# Side-chain replacements in a minibinder against a DJ-1/PfpI family protein

The target is a DJ-1/PfpI family protein from *Faecalicoccus pleomorphus*, possibly a single domain of it. Its site comprises a β-strand and the surrounding helices and loops. A 79-residue minibinder pairs its own strand with the target's and rests its helices alongside.

Target sequence: MEDQHQPILERAVSFLEAGKTAAAICGATLGLAKQGILNRYQHTSNALFYLQSIDTYRGSSYYIDKVTIQVQNLTTASFVGSLLWAKYIMENLKLYSEQTLDAWYRYFSIGQVEYFEKLVASFNEEIH

Starting binder: NREREREREFERLEKENERLEKELEKKQEEDPEFNGGFITLIGVPSFFKQMAKTEKGRKIAIKALRPIVALIKILLSKN

A model of the two together, with the target as the first chain:
Amino acid sequence: MEDQHQPILERAVSFLEAGKTAAAICGATLGLAKQGILNRYQHTSNALFYLQSIDTYRGSSYYIDKVTIQVQNLTTASFVGSLLWAKYIMENLKLYSEQTLDAWYRYFSIGQVEYFEKLVASFNEEIH
Amino acid sequence: NREREREREFERLEKENERLEKELEKKQEEDPEFNGGFITLIGVPSFFKQMAKTEKGRKIAIKALRPIVALIKILLSKN
Repeated sequence: MEDQHQPILERAVSFLEAGKTAAAICGATLGLAKQGILNRYQHTSNALFYLQSIDTYRGSSYYIDKVTIQVQNLTTASFVGSLLWAKYIMENLKLYSEQTLDAWYRYFSIGQVEYFEKLVASFNEEIH
Repeated sequence: NREREREREFERLEKENERLEKELEKKQEEDPEFNGGFITLIGVPSFFKQMAKTEKGRKIAIKALRPIVALIKILLSKN
């Protein structure tokens, strides 16, 4: 997600400055870096040096070395942080209960059957 | 045999992700209120094809792509 996606990137910056929410993962964080917003918002990406490839990026003091972070109204992630990144987005959009999303996250990250059972049970509760 | 199955799964996921990313971007550009105005930006670089040439790289790529594909499907289904 780079130069060819300029209109959606500009809208994302406008949303963030207006206090609305945005999320970016992997190469989309390069797009945000080019916009200058990461110079003043806490964020992560695939790696710090990945963002430093953008000549206007000056946000290293705001970079947090975790696979996914959500700070204020911005959620960012490396490619390998996609599971937690998706969880935060679904939480923000209130698509599922916290119990459902926690079970979902733990099942797909850890893989133990009891989390699958919790996930199934939570969906039954949400239907009701 | 498992390696061949993962190669096919990666190819399916990558193609599906490319299609879903384009559809999501289009929906967000056309409707600023899509999903309540929450903007989701995804940029899975094509060089992950090179990562997926090894069995270790394919495992990592599949694990990372599955949540992205699932999320896009959910976002598109709610609107």

All structures and binding effects described here are computed, not measured. Each variant is built on and compared with the baseline, the best design so far. Replacements are always in the binder.

## 1. Phe38 to Ile and Gly43 to Ala

Loop residue Phe38 touches target Thr21, Ala22, Ala23, Ile89, Asn92 and Leu93, while strand residue Gly43 forms a backbone hydrogen bond with target Gly27. The predicted consequence for complex formation is a gain, and both replacements enter the baseline. Ile38 retains only target Thr21, Asn92 and Leu93. Ala43 keeps the bond and adds packing against target Gly27 and Ala28. Its methyl group may fill a small gap, although neither replacement is tested alone.

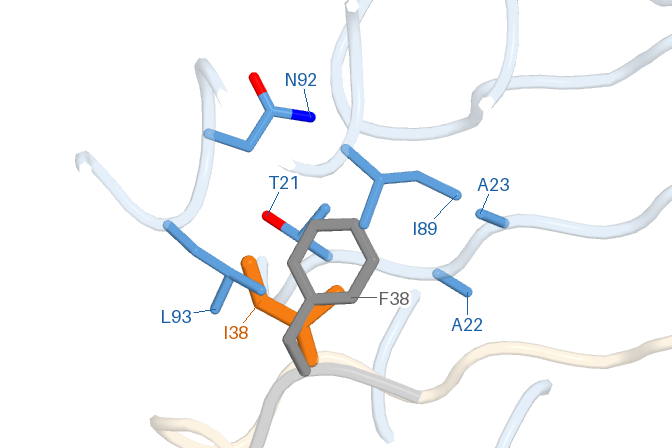
Phe38 to Ile, with the old side chain gray, the new one orange and target residues, including Thr21, Asn92 and Leu93, blue. These views use one predicted model apiece and draw its polar contacts as dashes; the text follows the consensus of the predictions, so the two can differ.

## 2. Ala64 to Ile and Leu71 to Phe

In the third helix, Ala64 touches target Phe79 and hydrogen-bonds through its backbone to target Ser82; Leu71 meets target Trp85, Ala86 and Ile89. Modelled binding moves sharply downward. Ile64 loses the hydrogen bond, and Phe71 additionally reaches target Met90. The added bulk may prevent the helix from seating properly.

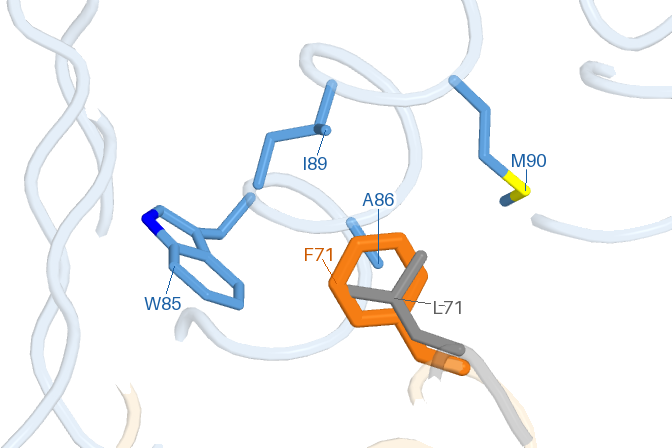
Leu71 to Phe beside target Trp85, Ala86, Ile89 and Met90.

## 3. Ile42 to Met and Leu75 to Val

Strand residue Ile42 lies against target Ile25 and Trp85, whereas Leu75, in the third helix, grazes target Leu93. This variant is predicted to be a poorer binder than the baseline. Val75 remains peripheral and Met42 makes only glancing contacts, suggesting that flexible methionine fits less snugly than branched isoleucine.

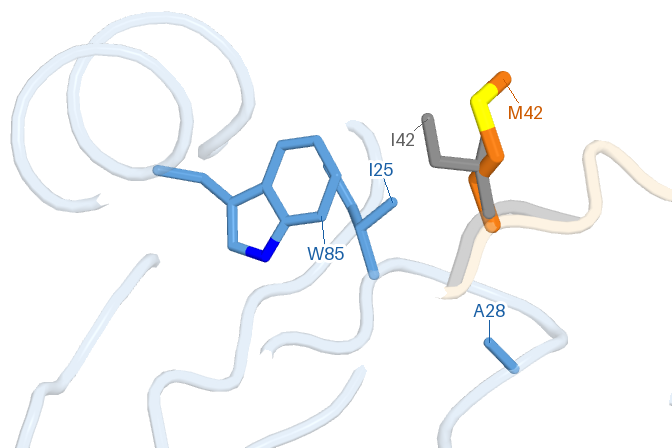
Ile42 to Met near target Ile25, Ala28 and Trp85.

## 4. Thr40 to Trp and Ala64 to Pro

Thr40, on the strand, touches target Trp85, and Ala64 contacts target Phe79 and Ser82. The model expects binding to fall steeply. Trp40 exchanges its partner for target Ala23, Ile89 and Leu93, while Pro64 adds target Val80. Proline may distort the helix, or tryptophan may be too large.

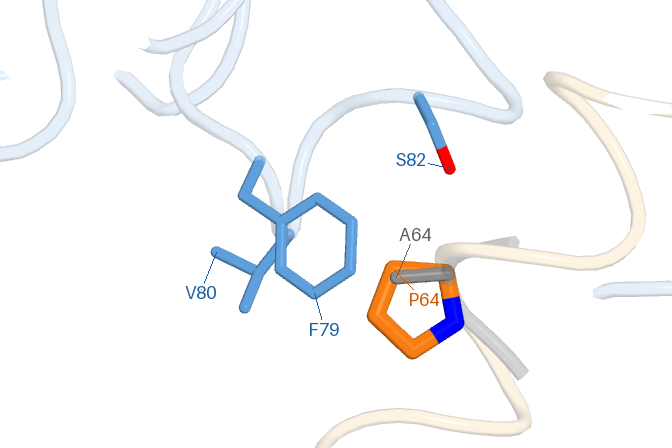
Ala64 to Pro with target Phe79, Val80 and Ser82.

## 5. Glu25 to Ala and Phe47 to Tyr

First-helix Glu25 touches target His5 and Ile8, hydrogen-bonding to the histidine; second-helix Phe47 rests on target Tyr50. In predicted binding, the pair is neither a gain nor a loss, so the baseline stands. Ala25 has no stable contact and Tyr47 keeps the same partner, suggesting that the glutamate's bond is dispensable.

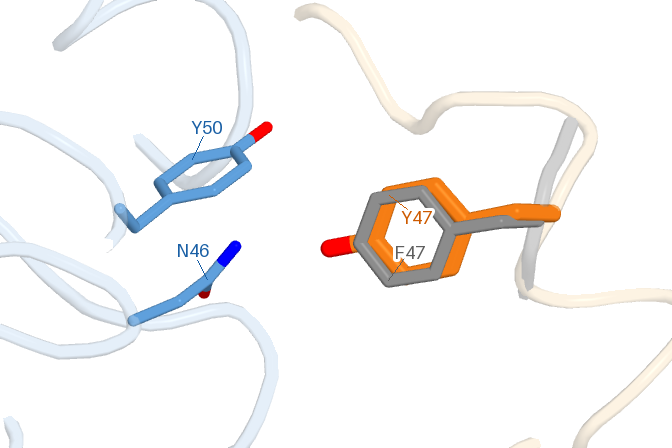
Phe47 to Tyr near target Asn46 and Tyr50.

## 6. Glu25 to Ile and Thr40 to Ile

Glu25 again starts against target His5 and Ile8, and Thr40 against target Trp85. The computed verdict is a gain, and both replacements are carried forward. Binder Ile25 meets target Met1 and His5, while Ile40 spans target Trp85 and Ile89. Isoleucine preserves threonine's strand-favoring branching without the hydroxyl, which plausibly suits this nonpolar patch, though either replacement could be responsible.

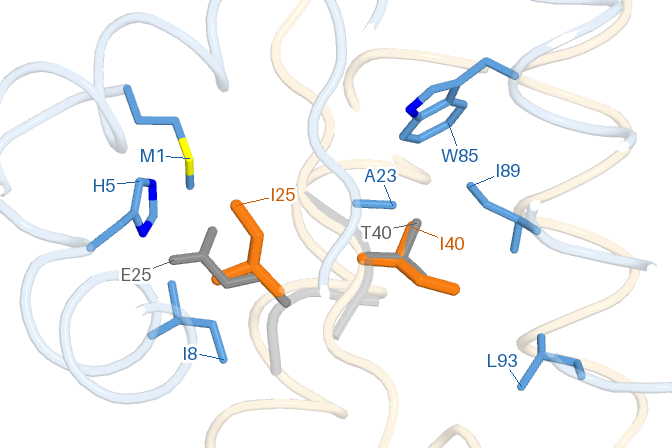
Thr40 to Ile and Glu25 to Ile with target Met1, His5, Trp85 and Ile89.

## 7. Leu41 to Lys and Ile42 to Phe

Leu41 nestles among target Met1, Ile8, Ala24 and Leu32, its backbone paired with target Ala23 and Ile25. Ile42 touches target Ile25 and Trp85. The predicted effect on complex formation is a loss. The binder shifts, Lys41 loses the backbone pairing, and Phe42 moves to target Met1, His5, Gly27 and Ala28. A charge probably sits poorly in leucine's hydrophobic pocket.

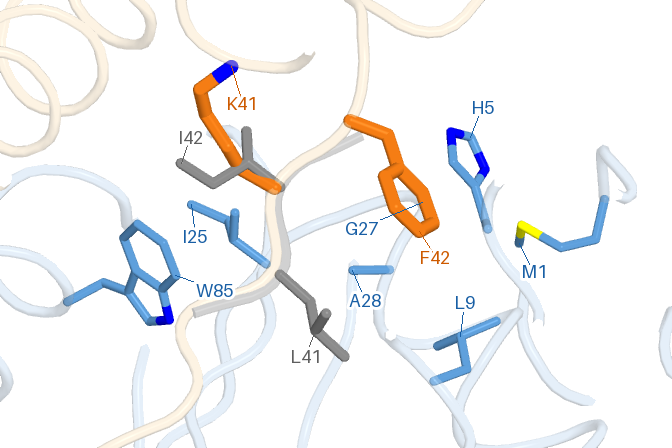
Leu41 to Lys and Ile42 to Phe among target Met1, His5, Ile25, Ala28 and Trp85.

## 8. Pro32 to Gln and Phe47 to Ile

Loop residue Pro32 leans on target Arg11, and Phe47 on target Tyr50. The variant is predicted to bind on par with the baseline and is not retained. Gln32 keeps the arginine contact, while Ile47 has no lasting partner, so the aromatic contact appears to contribute little.

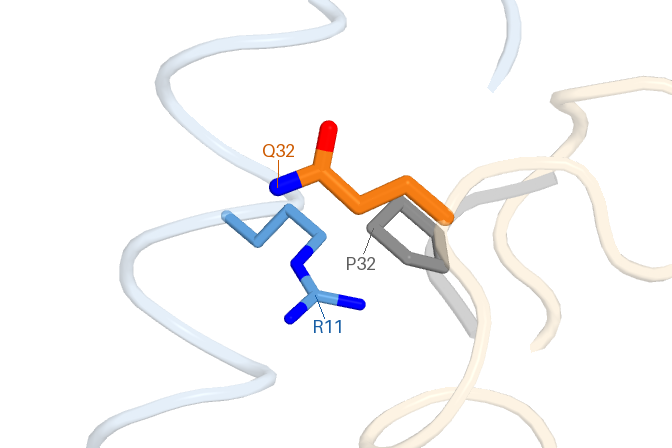
Pro32 to Gln beside target Arg11.

## 9. Phe47 to Ile and Leu71 to Glu

Phe47 contacts target Tyr50, while Leu71 covers target Trp85, Ala86 and Ile89. The model expects binding to fall. Ile47 again disengages, and Glu71 loses the tryptophan. Because Ile47 is tolerated in variant 8, the likelier cause is a carboxylate placed against a nonpolar surface.

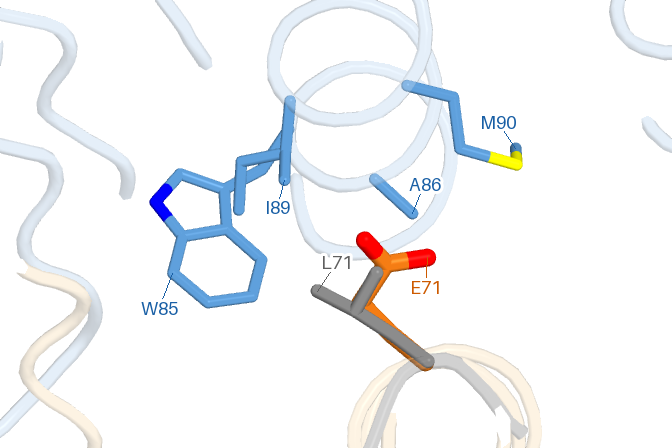
Leu71 to Glu with target Trp85, Ala86, Ile89 and Met90.

## 10. Leu41 to Lys and Leu75 to Phe

Leu41 occupies its pocket beside target Ile8 and Leu32; Leu75 only brushes target Leu93. In predicted binding, this is a large step backward. Phe75 makes fuller contact with that leucine, but Lys41 again forfeits both pocket and backbone bonds, strengthening the inference that lysine is unsuitable here.

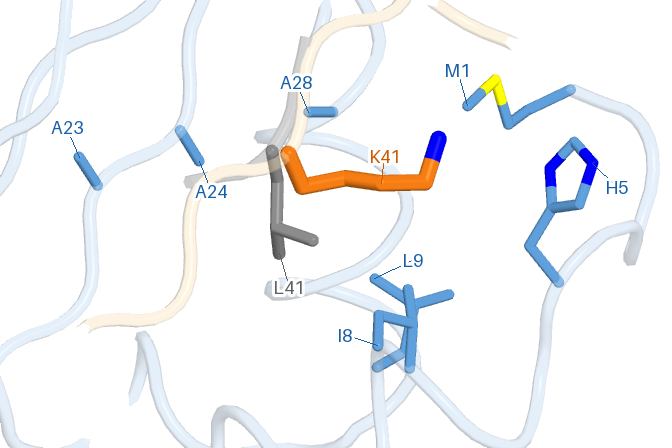
Leu41 to Lys near target Met1, Ile8, Ala23 and Ala24.

## 11. Ile39 to Val and Leu71 to Ile

Strand residue Ile39 touches target Ile8, Arg11, Ala12 and Phe15, and pairs with the target backbone at Thr21 and Ala23. Leu71 meets target Trp85, Ala86 and Ile89. The computed verdict is neutral, leaving the baseline unchanged. Val39 preserves every contact, while Ile71 settles on target Ile89 and Met90. Both positions seem to accept similar aliphatic residues.

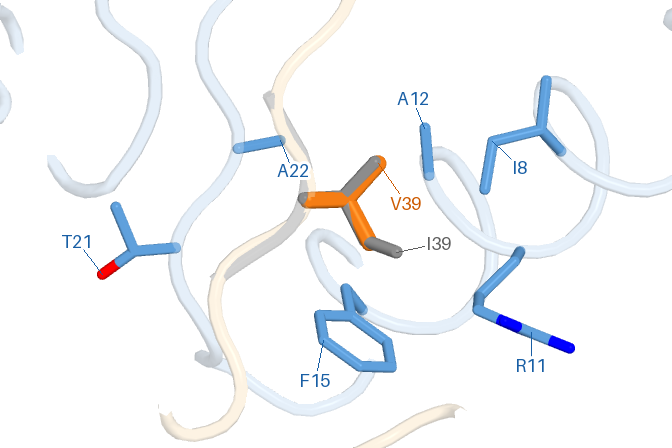
Ile39 to Val among target Ile8, Arg11, Ala12 and Phe15.

## 12. Pro32 to Val and Ile39 to Asp

Both original residues touch target Arg11, and Ile39 also meets target Ile8, Ala12 and Phe15. Complex formation is predicted to suffer. Val32 adds target Phe15; Asp39 forms a salt bridge with target Arg11 and a hydrogen bond to the backbone of target Ala12, but loses target Ile8. These bonds may not repay the cost of stripping water from aspartate.

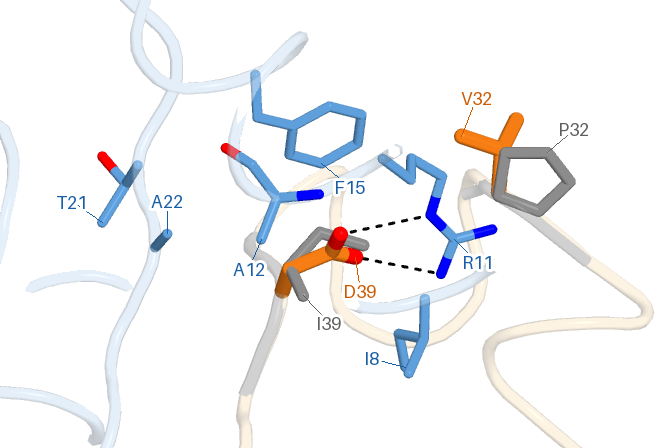
Ile39 to Asp and Pro32 to Val with target Ile8, Arg11, Ala12 and Phe15.

## 13. Pro32 to Glu and Ile68 to Asn

Pro32 adjoins target Arg11, and third-helix Ile68 sits against target Ile25, Phe79 and Ser82. Modelled binding moves downward. Glu32 gains a salt bridge to the arginine, but Asn68 scarcely reaches the target. Lost hydrophobic packing probably outweighs the new charge pair.

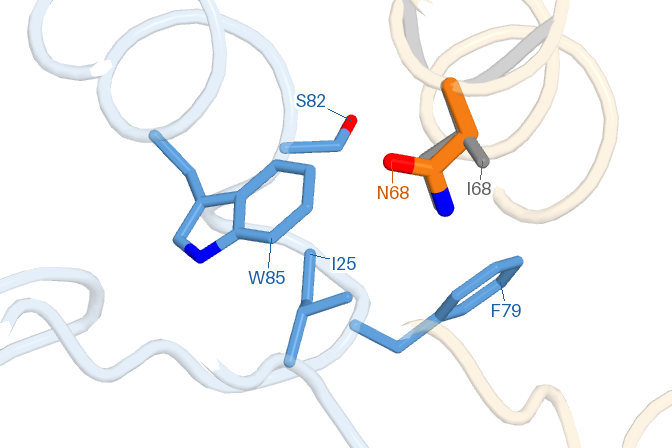
Ile68 to Asn near target Ile25, Phe79, Ser82 and Trp85.

## 14. Ile39 to Trp and Ile40 to Met

Ile39 faces target Ile8, Arg11, Ala12 and Phe15, while Ile40 faces target Trp85 and Ile89. The prediction is a poorer binder than the baseline. Both new residues keep these partners, and Trp39 adds a hydrogen bond to the target backbone. Elsewhere some contacts form, while others break, including that of binder Ile25 with target His5. The contacts offer no clear explanation.

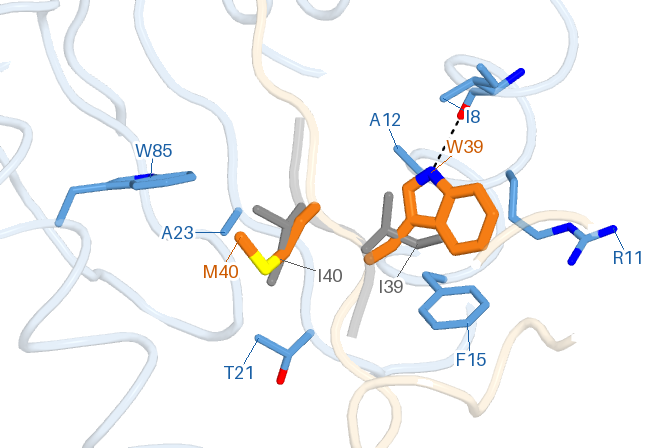
Ile39 to Trp and Ile40 to Met with target Ile8, Arg11, Phe15 and Trp85.

## 15. Leu41 to Phe and Phe48 to Ser

Leu41 contacts target Met1, Ile8, Ala24 and Leu32; second-helix Phe48 contacts target Cys26 and Phe79. Predicted binding is neither better nor worse, and the baseline stays. Phe41 preserves the backbone pairing and touches target Met1, His5, Ile8, Leu9 and Ala28, while Ser48 loses the cysteine. The pocket apparently accepts an aromatic ring, although opposing effects could cancel.

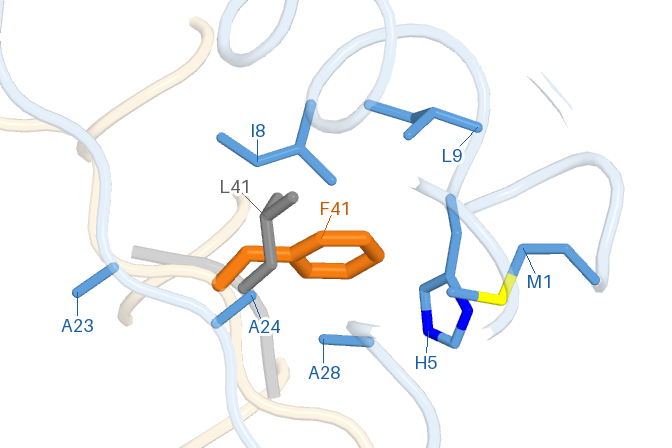
Leu41 to Phe among target Met1, His5, Ile8, Leu9 and Ala28.

## 16. Ile40 to Leu and Ile68 to Pro

Ile40 touches target Trp85 and Ile89, and Ile68 touches target Ile25, Phe79 and Ser82. The model expects binding to fall greatly. Leu40 retains only target Ile89, and Pro68 only target Ser82. Reduced packing at both positions, perhaps compounded by proline bending the helix, is the likely reason.

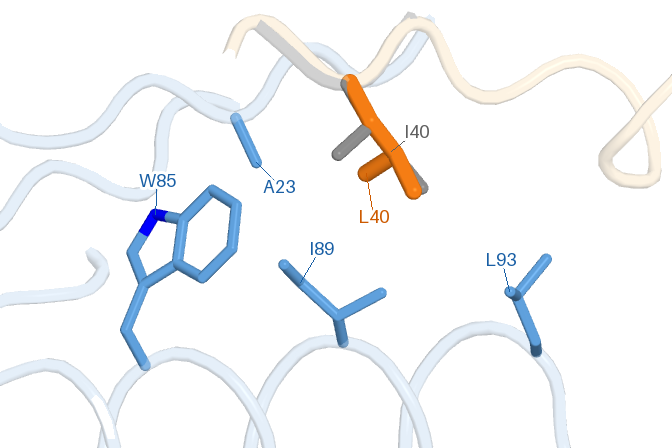
Ile40 to Leu beside target Ala23, Trp85, Ile89 and Leu93.

## What the predictions favor

The best design is variant 6, which carries Glu25 to Ile, Phe38 to Ile, Thr40 to Ile and Gly43 to Ala. Its predicted binding is far better than that of the starting design, and its interface is modelled with confidence.

Final binder: NREREREREFERLEKENERLEKELIKKQEEDPEFNGGIIILIAVPSFFKQMAKTEKGRKIAIKALRPIVALIKILLSKN

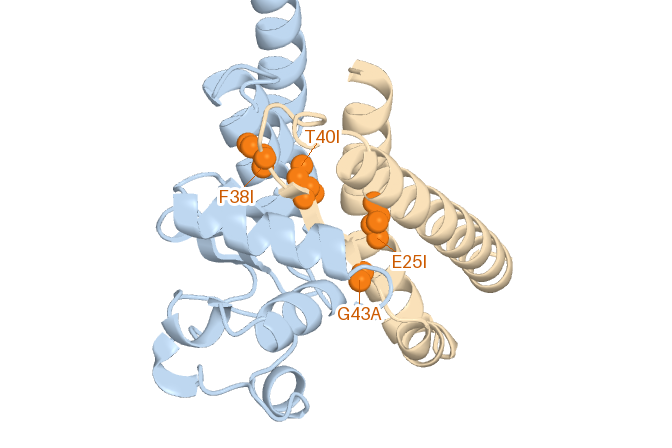
The whole final complex, with the target pale blue, the binder pale orange and side chains that differ from the start as orange spheres.

The predictions favor a hydrophobic binder strand, spanning positions 39 to 43, paired with the target backbone. Because replacements come in pairs, individual preferences remain inferences: isoleucine or valine at 39, isoleucine at 40 and 42, leucine or phenylalanine at 41, and alanine at 43. Isoleucines at binder positions 25 and 38 accompany the gains. The third helix fares best with small alanine at 64 and aliphatic residues at 68 and 71, covering the target surface from Phe79 to Ile89. Binder positions 32 and 47 appear more permissive.

The predictions disfavor charged or polar residues at binder positions 39, 41, 68 and 71, tryptophan at 39 or 40, and proline or extra bulk on the contact face of the third helix. New salt bridges to target Arg11 do not appear to compensate for lost hydrophobic packing.